# Substitutions in a minibinder against fission yeast Fmp46

The target is the putative mitochondrial redox protein Fmp46 from Schizosaccharomyces pombe.

Target sequence: QTLVEQKLTEYMIAGEKTDNQMLHFKLQVETATPTLDQLNIMLSNIGKDKSDLLVAGATSIEDALTKYQHDNQLFRRPCLVDWDKGKVSPYSILLQTRDFSKLL

Starting binder sequence: NNSSGEEVDINAYVGPNEFAAMIKDFSDEEFAEMARKMAEEMKKPKVRQFLLQLLLAMYQRASDEGKEILAKLINFLFAELQ

Predicted complex (target, then binder):
């Protein structure tokens, strides 16, 4: 393990010693882009005014789907999806706002 | 009744190289500002656990170039967490 990995792990262990809830995250990492059906659901859940947060340069859901079909690298990452709740959290917003608490 | 053992399933389209590319041209001050915001959010234990897991997952999956950029961000974060 690298020093970066070791220190991240040390910080995770130190945090577990606090009196926090036993909320366990099952983080499933997706390196592939979403399917068109998945992207359509994500766009619908995030809202039409926020399509650019999922697909770079998109002005609408329809525009996003069209752009994505031509170049799937326009899909913005990272992006977190809770499929059970239909909650979509693009990380570009999280870098500029403090919306992490809404995910948790 | 709130269960403290509840499991949360989150699919993360992490794209570590895409994320690294987004931040690769940040100045040192921009990295420091991002790290400060992350550290502030990490005062909440659930956010801390989630963010550390996500950073580790992205780092492990990144290319050599992506690892270098992510390590820079993570080292700024470590400085903020001191």
């Amino acid at each position: 393990q690298t020093l970066v990995e070791q220190k991240l792990t040390e910080y995770m262990i130190a945090g577990e010693k606090t009196d926090n809830q036993m909320l366990h995250f099952k983080l499933q990492v997706e390196t592939a882009t979403p399917t068109l059906d998945q992207l359509n659901i994500m766009l619908s859940n995030i809202g039409k005014d926020k399509s650019d947060l999922l697909v770079a340069g998109a002005t609408s859901i329809e525009d996003a789907l069209t752009k994505y079909q031509h170049d799937n690298q326009l899909f913005r990452r990272p992006c977190l999806v809770d499929w059970d709740k239909g909650k979509v959290s693009p990380y570009s917003i999280l870098l500029q706002t403090r919306d992490f608490s809404k995910l948790l | 009744n709130n269960s403290s053992g509840e499991e949360v399933d989150i699919n993360a389209y992490v794209g570590p190289n895409e994320f690294a590319a987004m931040i690769k041209d940040f100045s040192d001050e921009e990295f420091a500002e991002m790290a400060r915001k992350m550290a502030e959010e990490m005062k909440k234990p659930k956010v801390r656990q989630f963010l550390l897991q996500l950073l580790l997952a992205m780092y492990q999956r990144a290319s050599d170039e992506g690892k270098e950029i992510l390590a820079k961000l993570i080292n700024f974060l470590f400085a903020e967490l001191q």

All structures and binding effects below are computed predictions, and experiments might show something different.

## Round 1: V8L

Problem: The starting design is the first template, the best design so far on which substitutions are made. What does V8L do in its N-terminal loop?

Solution: Predicted binding is essentially unchanged, so the template stays. Both valine and leucine rest against target F25 and form backbone hydrogen bonds with target H24 and K26. Such bonds need no particular side chain, which may explain the tolerance.

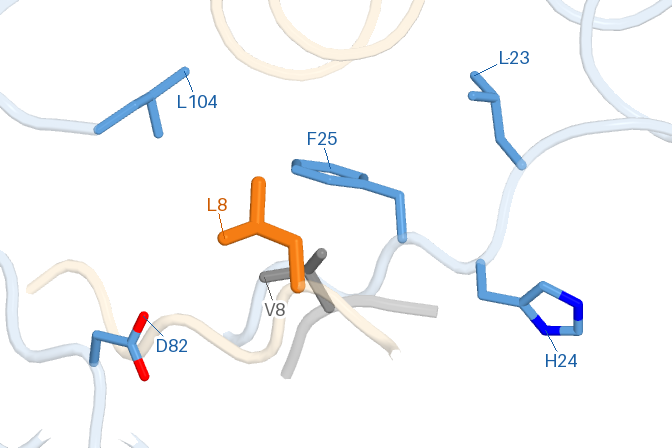
V8L near target H24, F25 and L104, with the old side chain gray, the new one orange and target residues blue. The close-ups each come from a single predicted structure, whose polar contacts are dashed; only those that persist from model to model count as bonds in the text.

## Round 2: D9Q+K44D+L52V

Problem: How does the binder respond to D9Q+K44D+L52V, in two loops and helix 3?

Solution: The predicted effect is neutral, and none is kept. Q9 hydrogen-bonds to target Q28, whereas D9 only grazes the surface. Position 44 stays at the fringe of target S101. V52 retains leucine's contacts with target Y11 and M12 and adds L8, without net benefit for the combination.

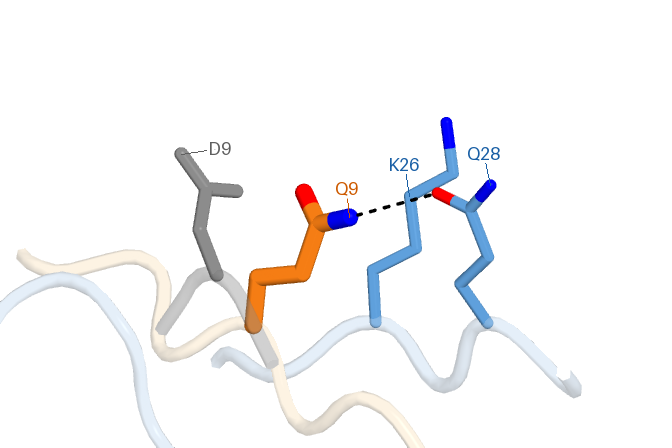
D9Q beside target K26 and Q28.

## Round 3: E40D

Problem: What comes of shortening an acidic side chain in helix 2 with E40D?

Solution: Predicted affinity rises, and E40D enters the template. Neither residue touches the target consistently. Elsewhere, binder Y13 gains contact with target R77 and binder Y59 with target T2, while binder I10 leaves target F25. No direct contact explains the gain.

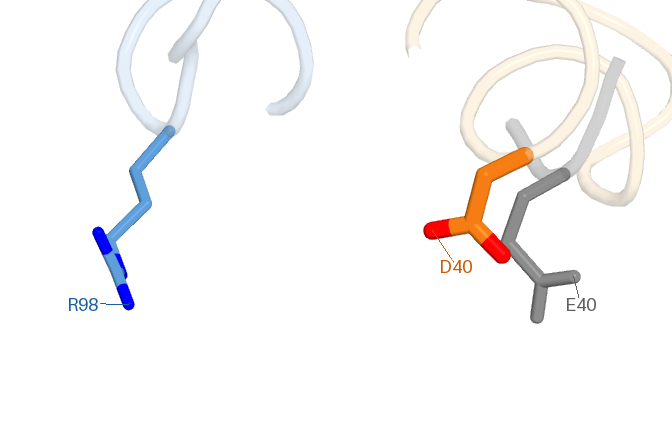
E40D with target R98.

## Round 4: E18H+M34S+L52W

Problem: What happens when E18H+M34S+L52W alters helices 1, 2 and 3 together?

Solution: Predicted affinity falls sharply, and the set is discarded. In the template, E18 forms a salt bridge with target R77, M34 lies against target L94 and L95, and L52 meets target Y11 and M12. The variant cannot be placed reliably on the target. A lost charge pair, lost hydrophobic surface and crowding by tryptophan are all plausible causes.

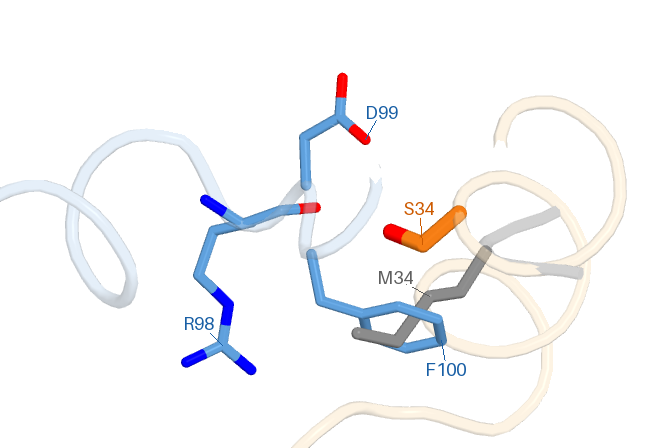
M34S near target R98, D99 and F100, with the old binder overlaid on the new pose.

## Round 5: V14I+A71L

Problem: V14I+A71L enlarges side chains just after the binder's strand and in helix 4. What follows?

Solution: Predicted binding is reduced, so the template stands. I14 keeps the backbone bond to target E30 and reaches target P78, while L71 settles against target V4, which alanine only brushes. However, binder N11 loses its hydrogen bond to target E30, and binder Y13 leaves target T33 and R77. These strand losses may outweigh the added packing.

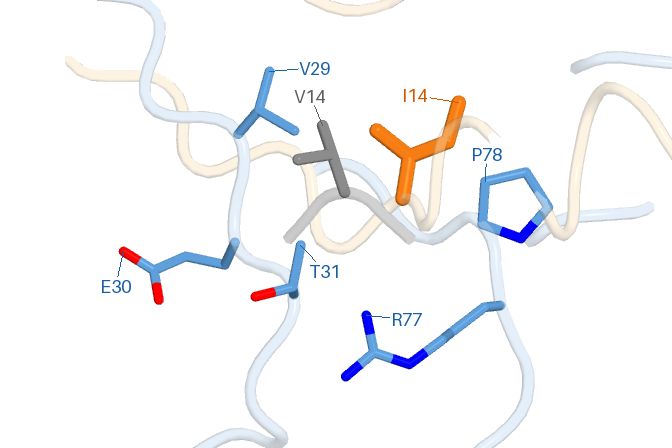
V14I among target V29, E30 and P78.

## Round 6: M38L+K44Y

Problem: What is the effect of M38L+K44Y, in helix 2 and the following loop?

Solution: Predicted affinity holds about level, and neither is retained. L38 sits more firmly against target L94 than methionine does. Y44 finds no lasting partner where lysine skims target S101, so its ring apparently adds little.

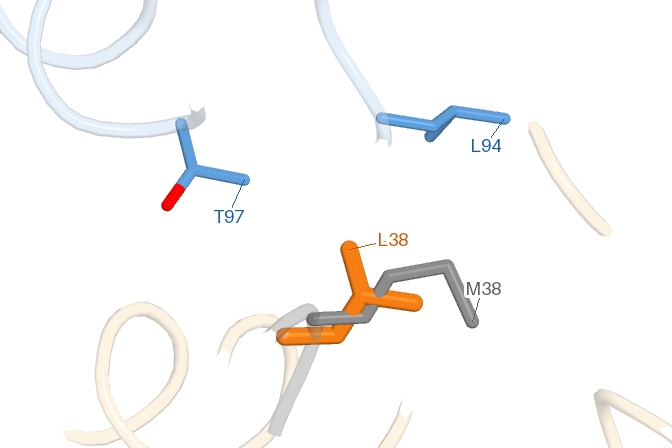
M38L beside target L94 and T97.

## Round 7: R48V+L56K

Problem: How does helix 3 take R48V+L56K?

Solution: The predicted effect is negative, and both are dropped. V48 cannot replace arginine's hydrogen bond to the backbone of target Y11. K56 hydrogen-bonds to target T9 and still touches M12, but gives up leucine's contacts with target E5 and L8. A charge probably suits this largely hydrophobic patch poorly, though its effect is not isolated.

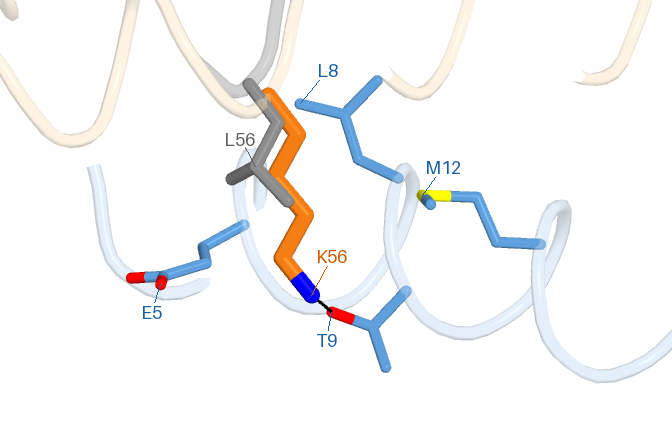
L56K facing target E5, L8, T9 and M12.

## Round 8: D9N

Problem: D9N removes a charge just before the binder's strand. What results?

Solution: Predicted affinity falls, and D9 stays. The aspartate sits near the like-charged target D84, whereas asparagine hydrogen-bonds to D84 and touches target K26. That looks favorable locally, so these contacts do not explain the decline. Farther along, binder Y13 loses its hydrogen bond to target Q38 and its contacts with target T33 and R77.

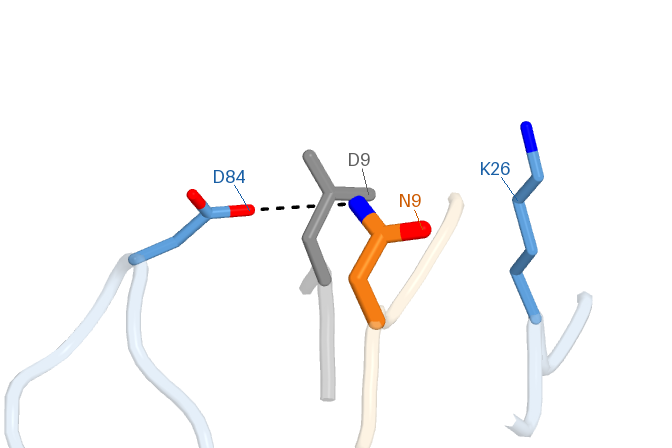
D9N with target K26 and D84.

## Round 9: D9N+R48A

Problem: What if that substitution comes with a shortened helix 3 side chain, as D9N+R48A?

Solution: Predicted binding is about unchanged, and the template remains. N9 now only skims the target, and A48 loses the hydrogen bond to the backbone of target Y11, suggesting that this bond is dispensable here. Binder Y13 suffers the same losses as in round 8, so those alone cannot account for that decline.

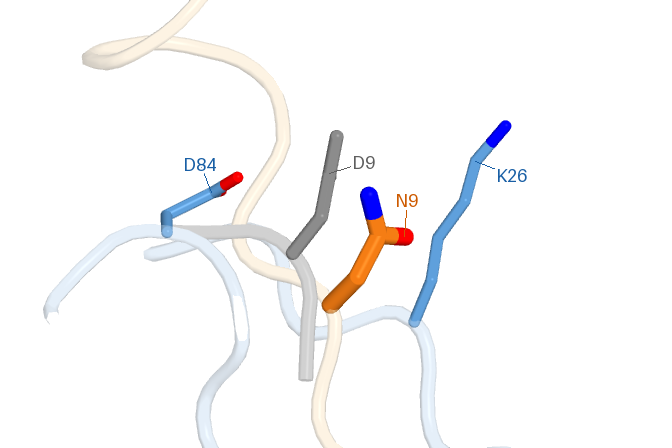
D9N, from the paired substitution, near target K26 and D84.

## Round 10: V14Y+V47S

Problem: Where does replacing two valines through V14Y+V47S lead?

Solution: The predicted effect is strongly negative, and both valines stay. In the template, V14 makes a backbone bond with target E30, and V47 in helix 3 nestles against target F100 and L104. The variant has no trustworthy modelled arrangement. Tyrosine may crowd the end of the strand, or serine may leave a hydrophobic patch poorly covered.

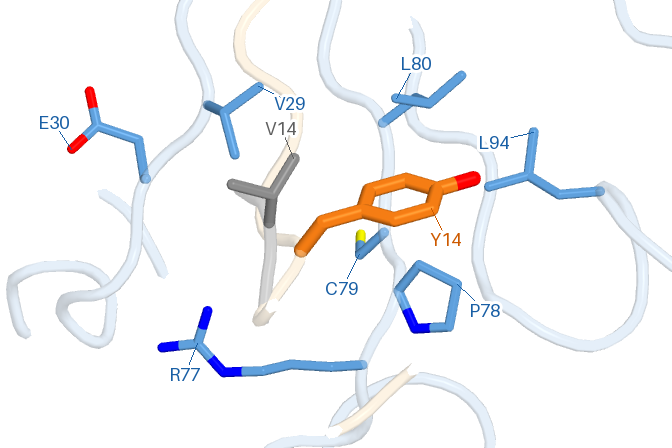
V14Y amid target V29, E30, P78 and L94.

## Round 11: A12V+V14I

Problem: What does A12V+V14I do in and just after the strand?

Solution: Predicted binding is reduced, and the pair is set aside. Both positions keep their backbone bonds, with V12 adding contact to target L27 and L80 and I14 to target P78. Between them, binder Y13 loses target T33 and its hydrogen bond to Q38, while binder F19 leaves target P78. The extra bulk may unsettle its neighbors in this template.

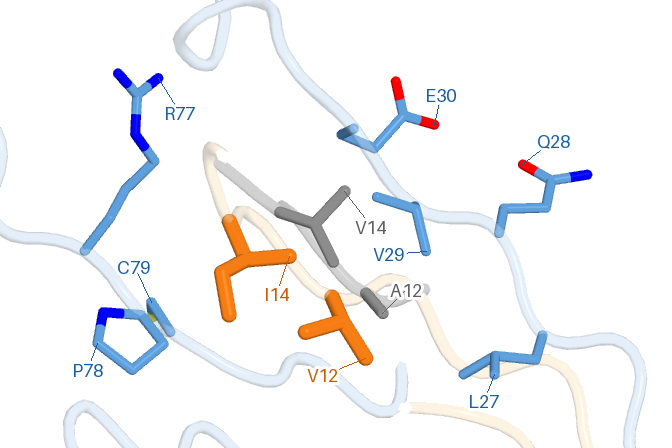
A12V+V14I alongside target L27, Q28, E30 and P78.

## Round 12: N2Y+Y13F

Problem: How does N2Y+Y13F, in the N-terminal tail and the strand, compare with the template?

Solution: Predicted affinity rises slightly, and both are carried forward. Position 2 has no stable contact before or after. Lacking the hydroxyl, F13 forfeits the hydrogen bond to target Q38, but it keeps tyrosine's other contacts and adds target M42 and W83. A plain aromatic ring may suit this mostly nonpolar pocket, although neither substitution is tested alone here.

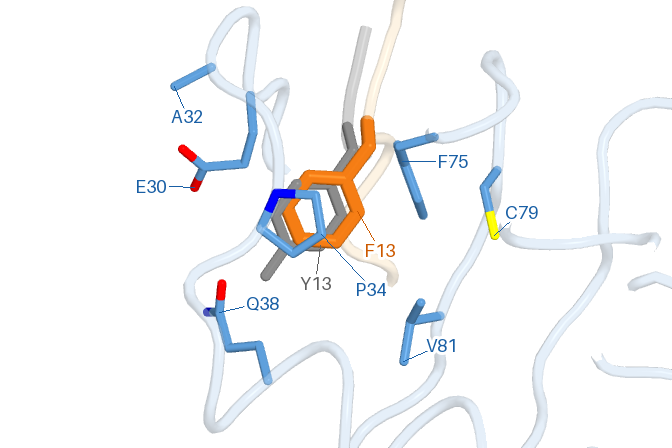
Y13F surrounded by target P34, Q38, F75 and V81.

## Round 13: S3K+D9N

Problem: What does S3K+D9N do by making the N-terminal loop more positive?

Solution: The predicted effect is negligible, and neither is adopted. K3 just reaches target L23, where serine has no regular partner. N9 exchanges aspartate's hydrogen bond to target Q28 for one to target D84 and contact with K26, possibly an even trade.

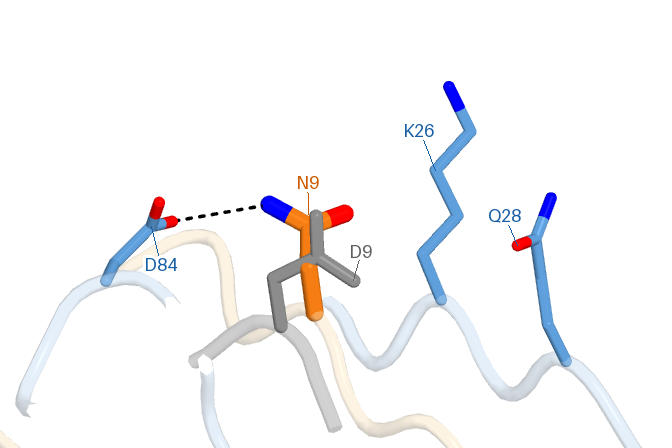
D9N near target K26, Q28 and D84.

## Round 14: E6D+N11T+V14I

Problem: What is the result of E6D+N11T+V14I, spanning the strand and its flanking loops?

Solution: Predicted binding is improved, and all three join the template. Position 6 stays without a steady partner. T11 keeps the backbone bond to target V81 and hydrogen-bonds to target W83 in place of E30; its branched side chain also tends to favor strands. I14 keeps its backbone bond to target E30 and trades target V29 and R77 for P78. Since V14I appears in two earlier setbacks, its value may depend on its neighbors, or the other substitutions may supply the gain.

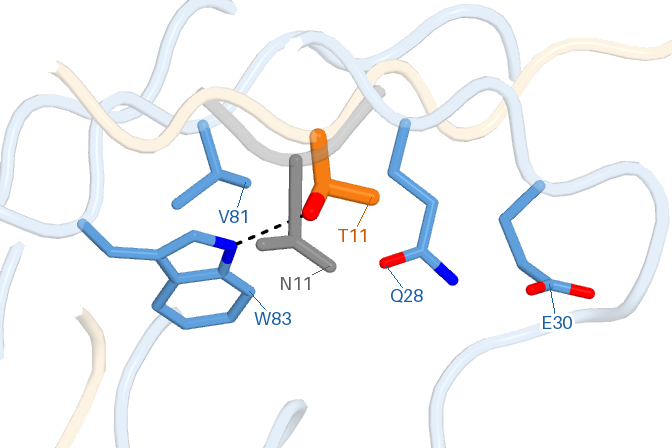
N11T beside target Q28, E30, V81 and W83.

## Round 15: Y2N

Problem: What happens when Y2N restores the original tail residue?

Solution: Predicted affinity barely moves, so Y2 remains. Neither side chain engages the target steadily. This suggests that Y13F is the more likely source of the slight gain in round 12.

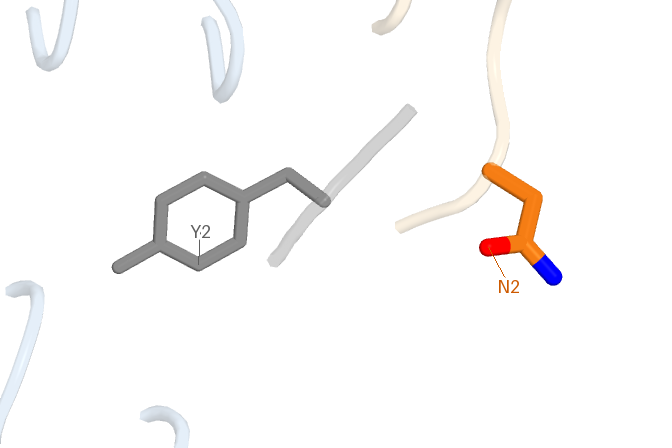
Y2N with the old binder overlaid on the new pose and no target residue near enough to show.

## Round 16: N1S+E41Q

Problem: How does N1S+E41Q, at the N-terminus and in helix 2, affect the design?

Solution: The predicted effect is positive, making this the new template. Position 1 has no persistent contact either way. E41 hydrogen-bonds to the backbone of target S101 but lies near the acidic target D99. Neutral Q41 rests against S101 without that repulsion, and binder K37 now engages target T97 and D99. Charge relief is the likely reason, though N1S comes with it.

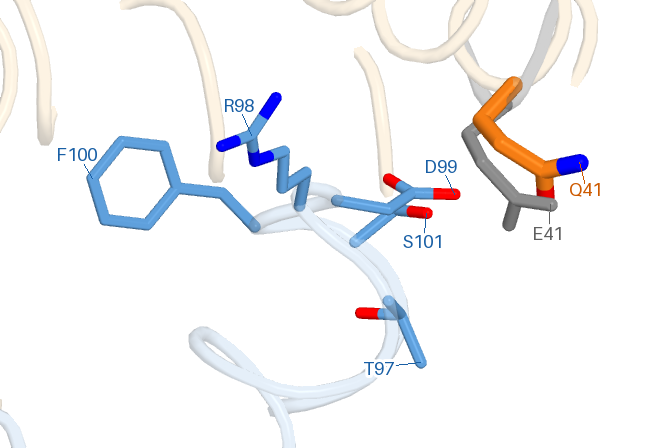
E41Q next to target T97, D99 and S101.

## Round 17: I14T+F26Q+F50L

Problem: What follows from I14T+F26Q+F50L, in two loops and helix 3?

Solution: Predicted affinity falls, and the template is retained. T14 finds target V29, T31 and R77 but loses isoleucine's hold on target P78 and F100. Q26 drops the ring's contact with target R98. L50 keeps target L80 and gains F100, yet loses F25, L27 and L104. Reduced hydrophobic coverage probably matters, but no single substitution can be blamed.

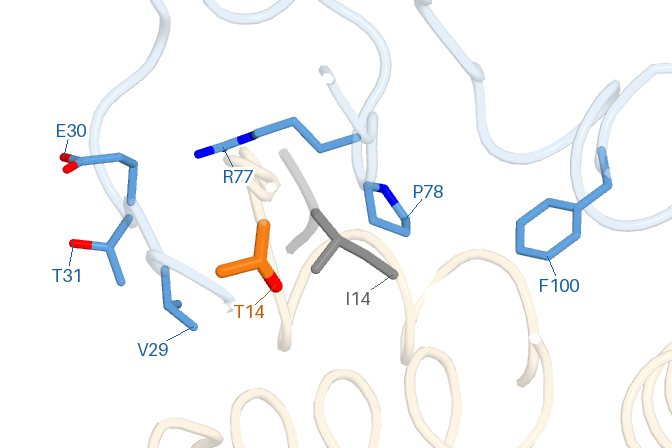
I14T among target V29, T31, P78 and F100.

## Round 18: D9T

Problem: What does D9T, a neutral branched residue before the strand, bring?

Solution: Predicted binding is reduced, so aspartate stays. In this template, D9 leans on target W83 and forms a backbone hydrogen bond with it, despite the nearby target D84. Threonine makes only glancing contacts. Losing that backbone pairing may cost more than removing the repulsion saves.

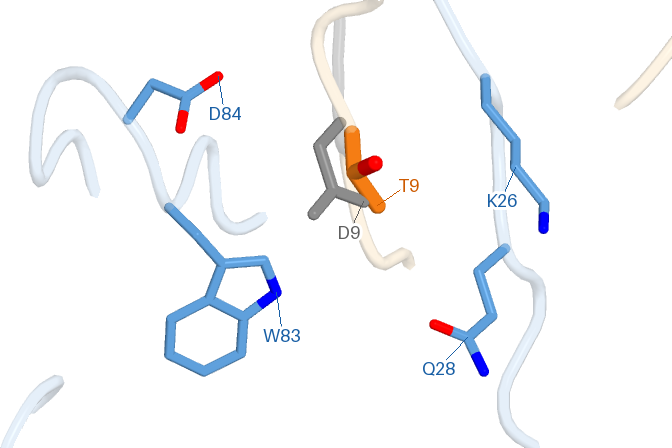
D9T near target K26, Q28, W83 and D84.

## Round 19: A12V

Problem: How does the strand substitution A12V fare by itself?

Solution: Predicted affinity rises, and V12 is kept. It preserves alanine's backbone bonds to target Q28 and E30 and reaches the hydrophobic target L27 and L80. Binder L54 also shifts from target L27 to V29. Valine makes the same contacts in round 11, where predicted binding drops, so its benefit probably depends on context, perhaps the neighboring T11 and F13.

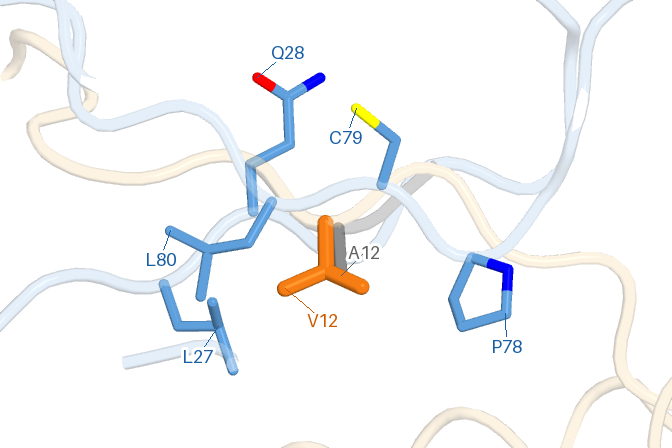
A12V beside target L27, Q28 and L80.

## What the target wants from a binder

The best design carries N1S+N2Y+E6D+N11T+A12V+Y13F+V14I+E40D+E41Q, and its predicted binding is greatly improved over the start.

Final sequence: SYSSGDEVDITVFIGPNEFAAMIKDFSDEEFAEMARKMADQMKKPKVRQFLLQLLLAMYQRASDEGKEILAKLINFLFAELQ

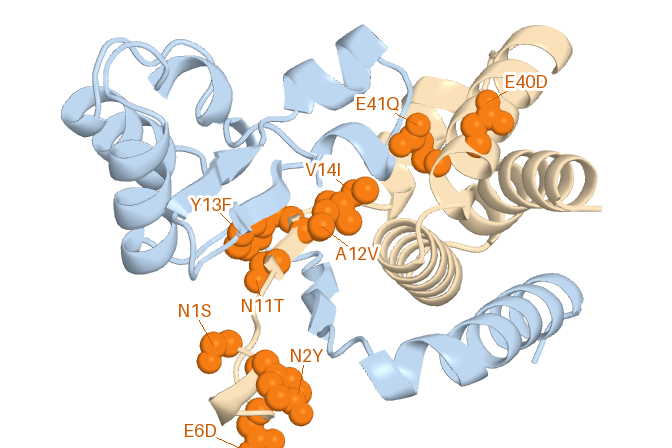
The final complex, with the target pale blue, the binder pale orange and side chains that differ from the start as orange spheres.

The predictions favor a binder segment, positions 9 to 14, whose backbone pairs with target Q28 and E30 on one side and C79, V81 and W83 on the other. The best design has branched hydrophobic residues at 10, 12 and 14, covering target F25, L27, P78, L80 and F100. A small hydrogen-bonding residue at 11 meets target W83, and an aromatic ring at 13 fills the pocket around target P34, M42 and F75. These choices appear interdependent, since enlarging 12 and 14 lowers predicted affinity in an earlier template. At 9, no variant with a replacement outperforms aspartate.

The helices supply a broad nonpolar surface. Binder F50 covers target F25, L27, L80 and L104, while binder F19, M34, L51 and L54 gather around target F100. Binder L52, L55, L56, I74 and F78 line the target helix bearing L8, Y11 and M12. Near target D99, the favored design has a neutral residue at binder 41, and aspartate at 40 improves predicted binding for no evident reason.

The predictions disfavor combinations that put polar or charged residues at hydrophobic binder positions 14, 26, 34, 47 or 56, shrink F50, or add large rings at 14 or 52. Each warning comes from grouped substitutions, so the individual costs remain uncertain.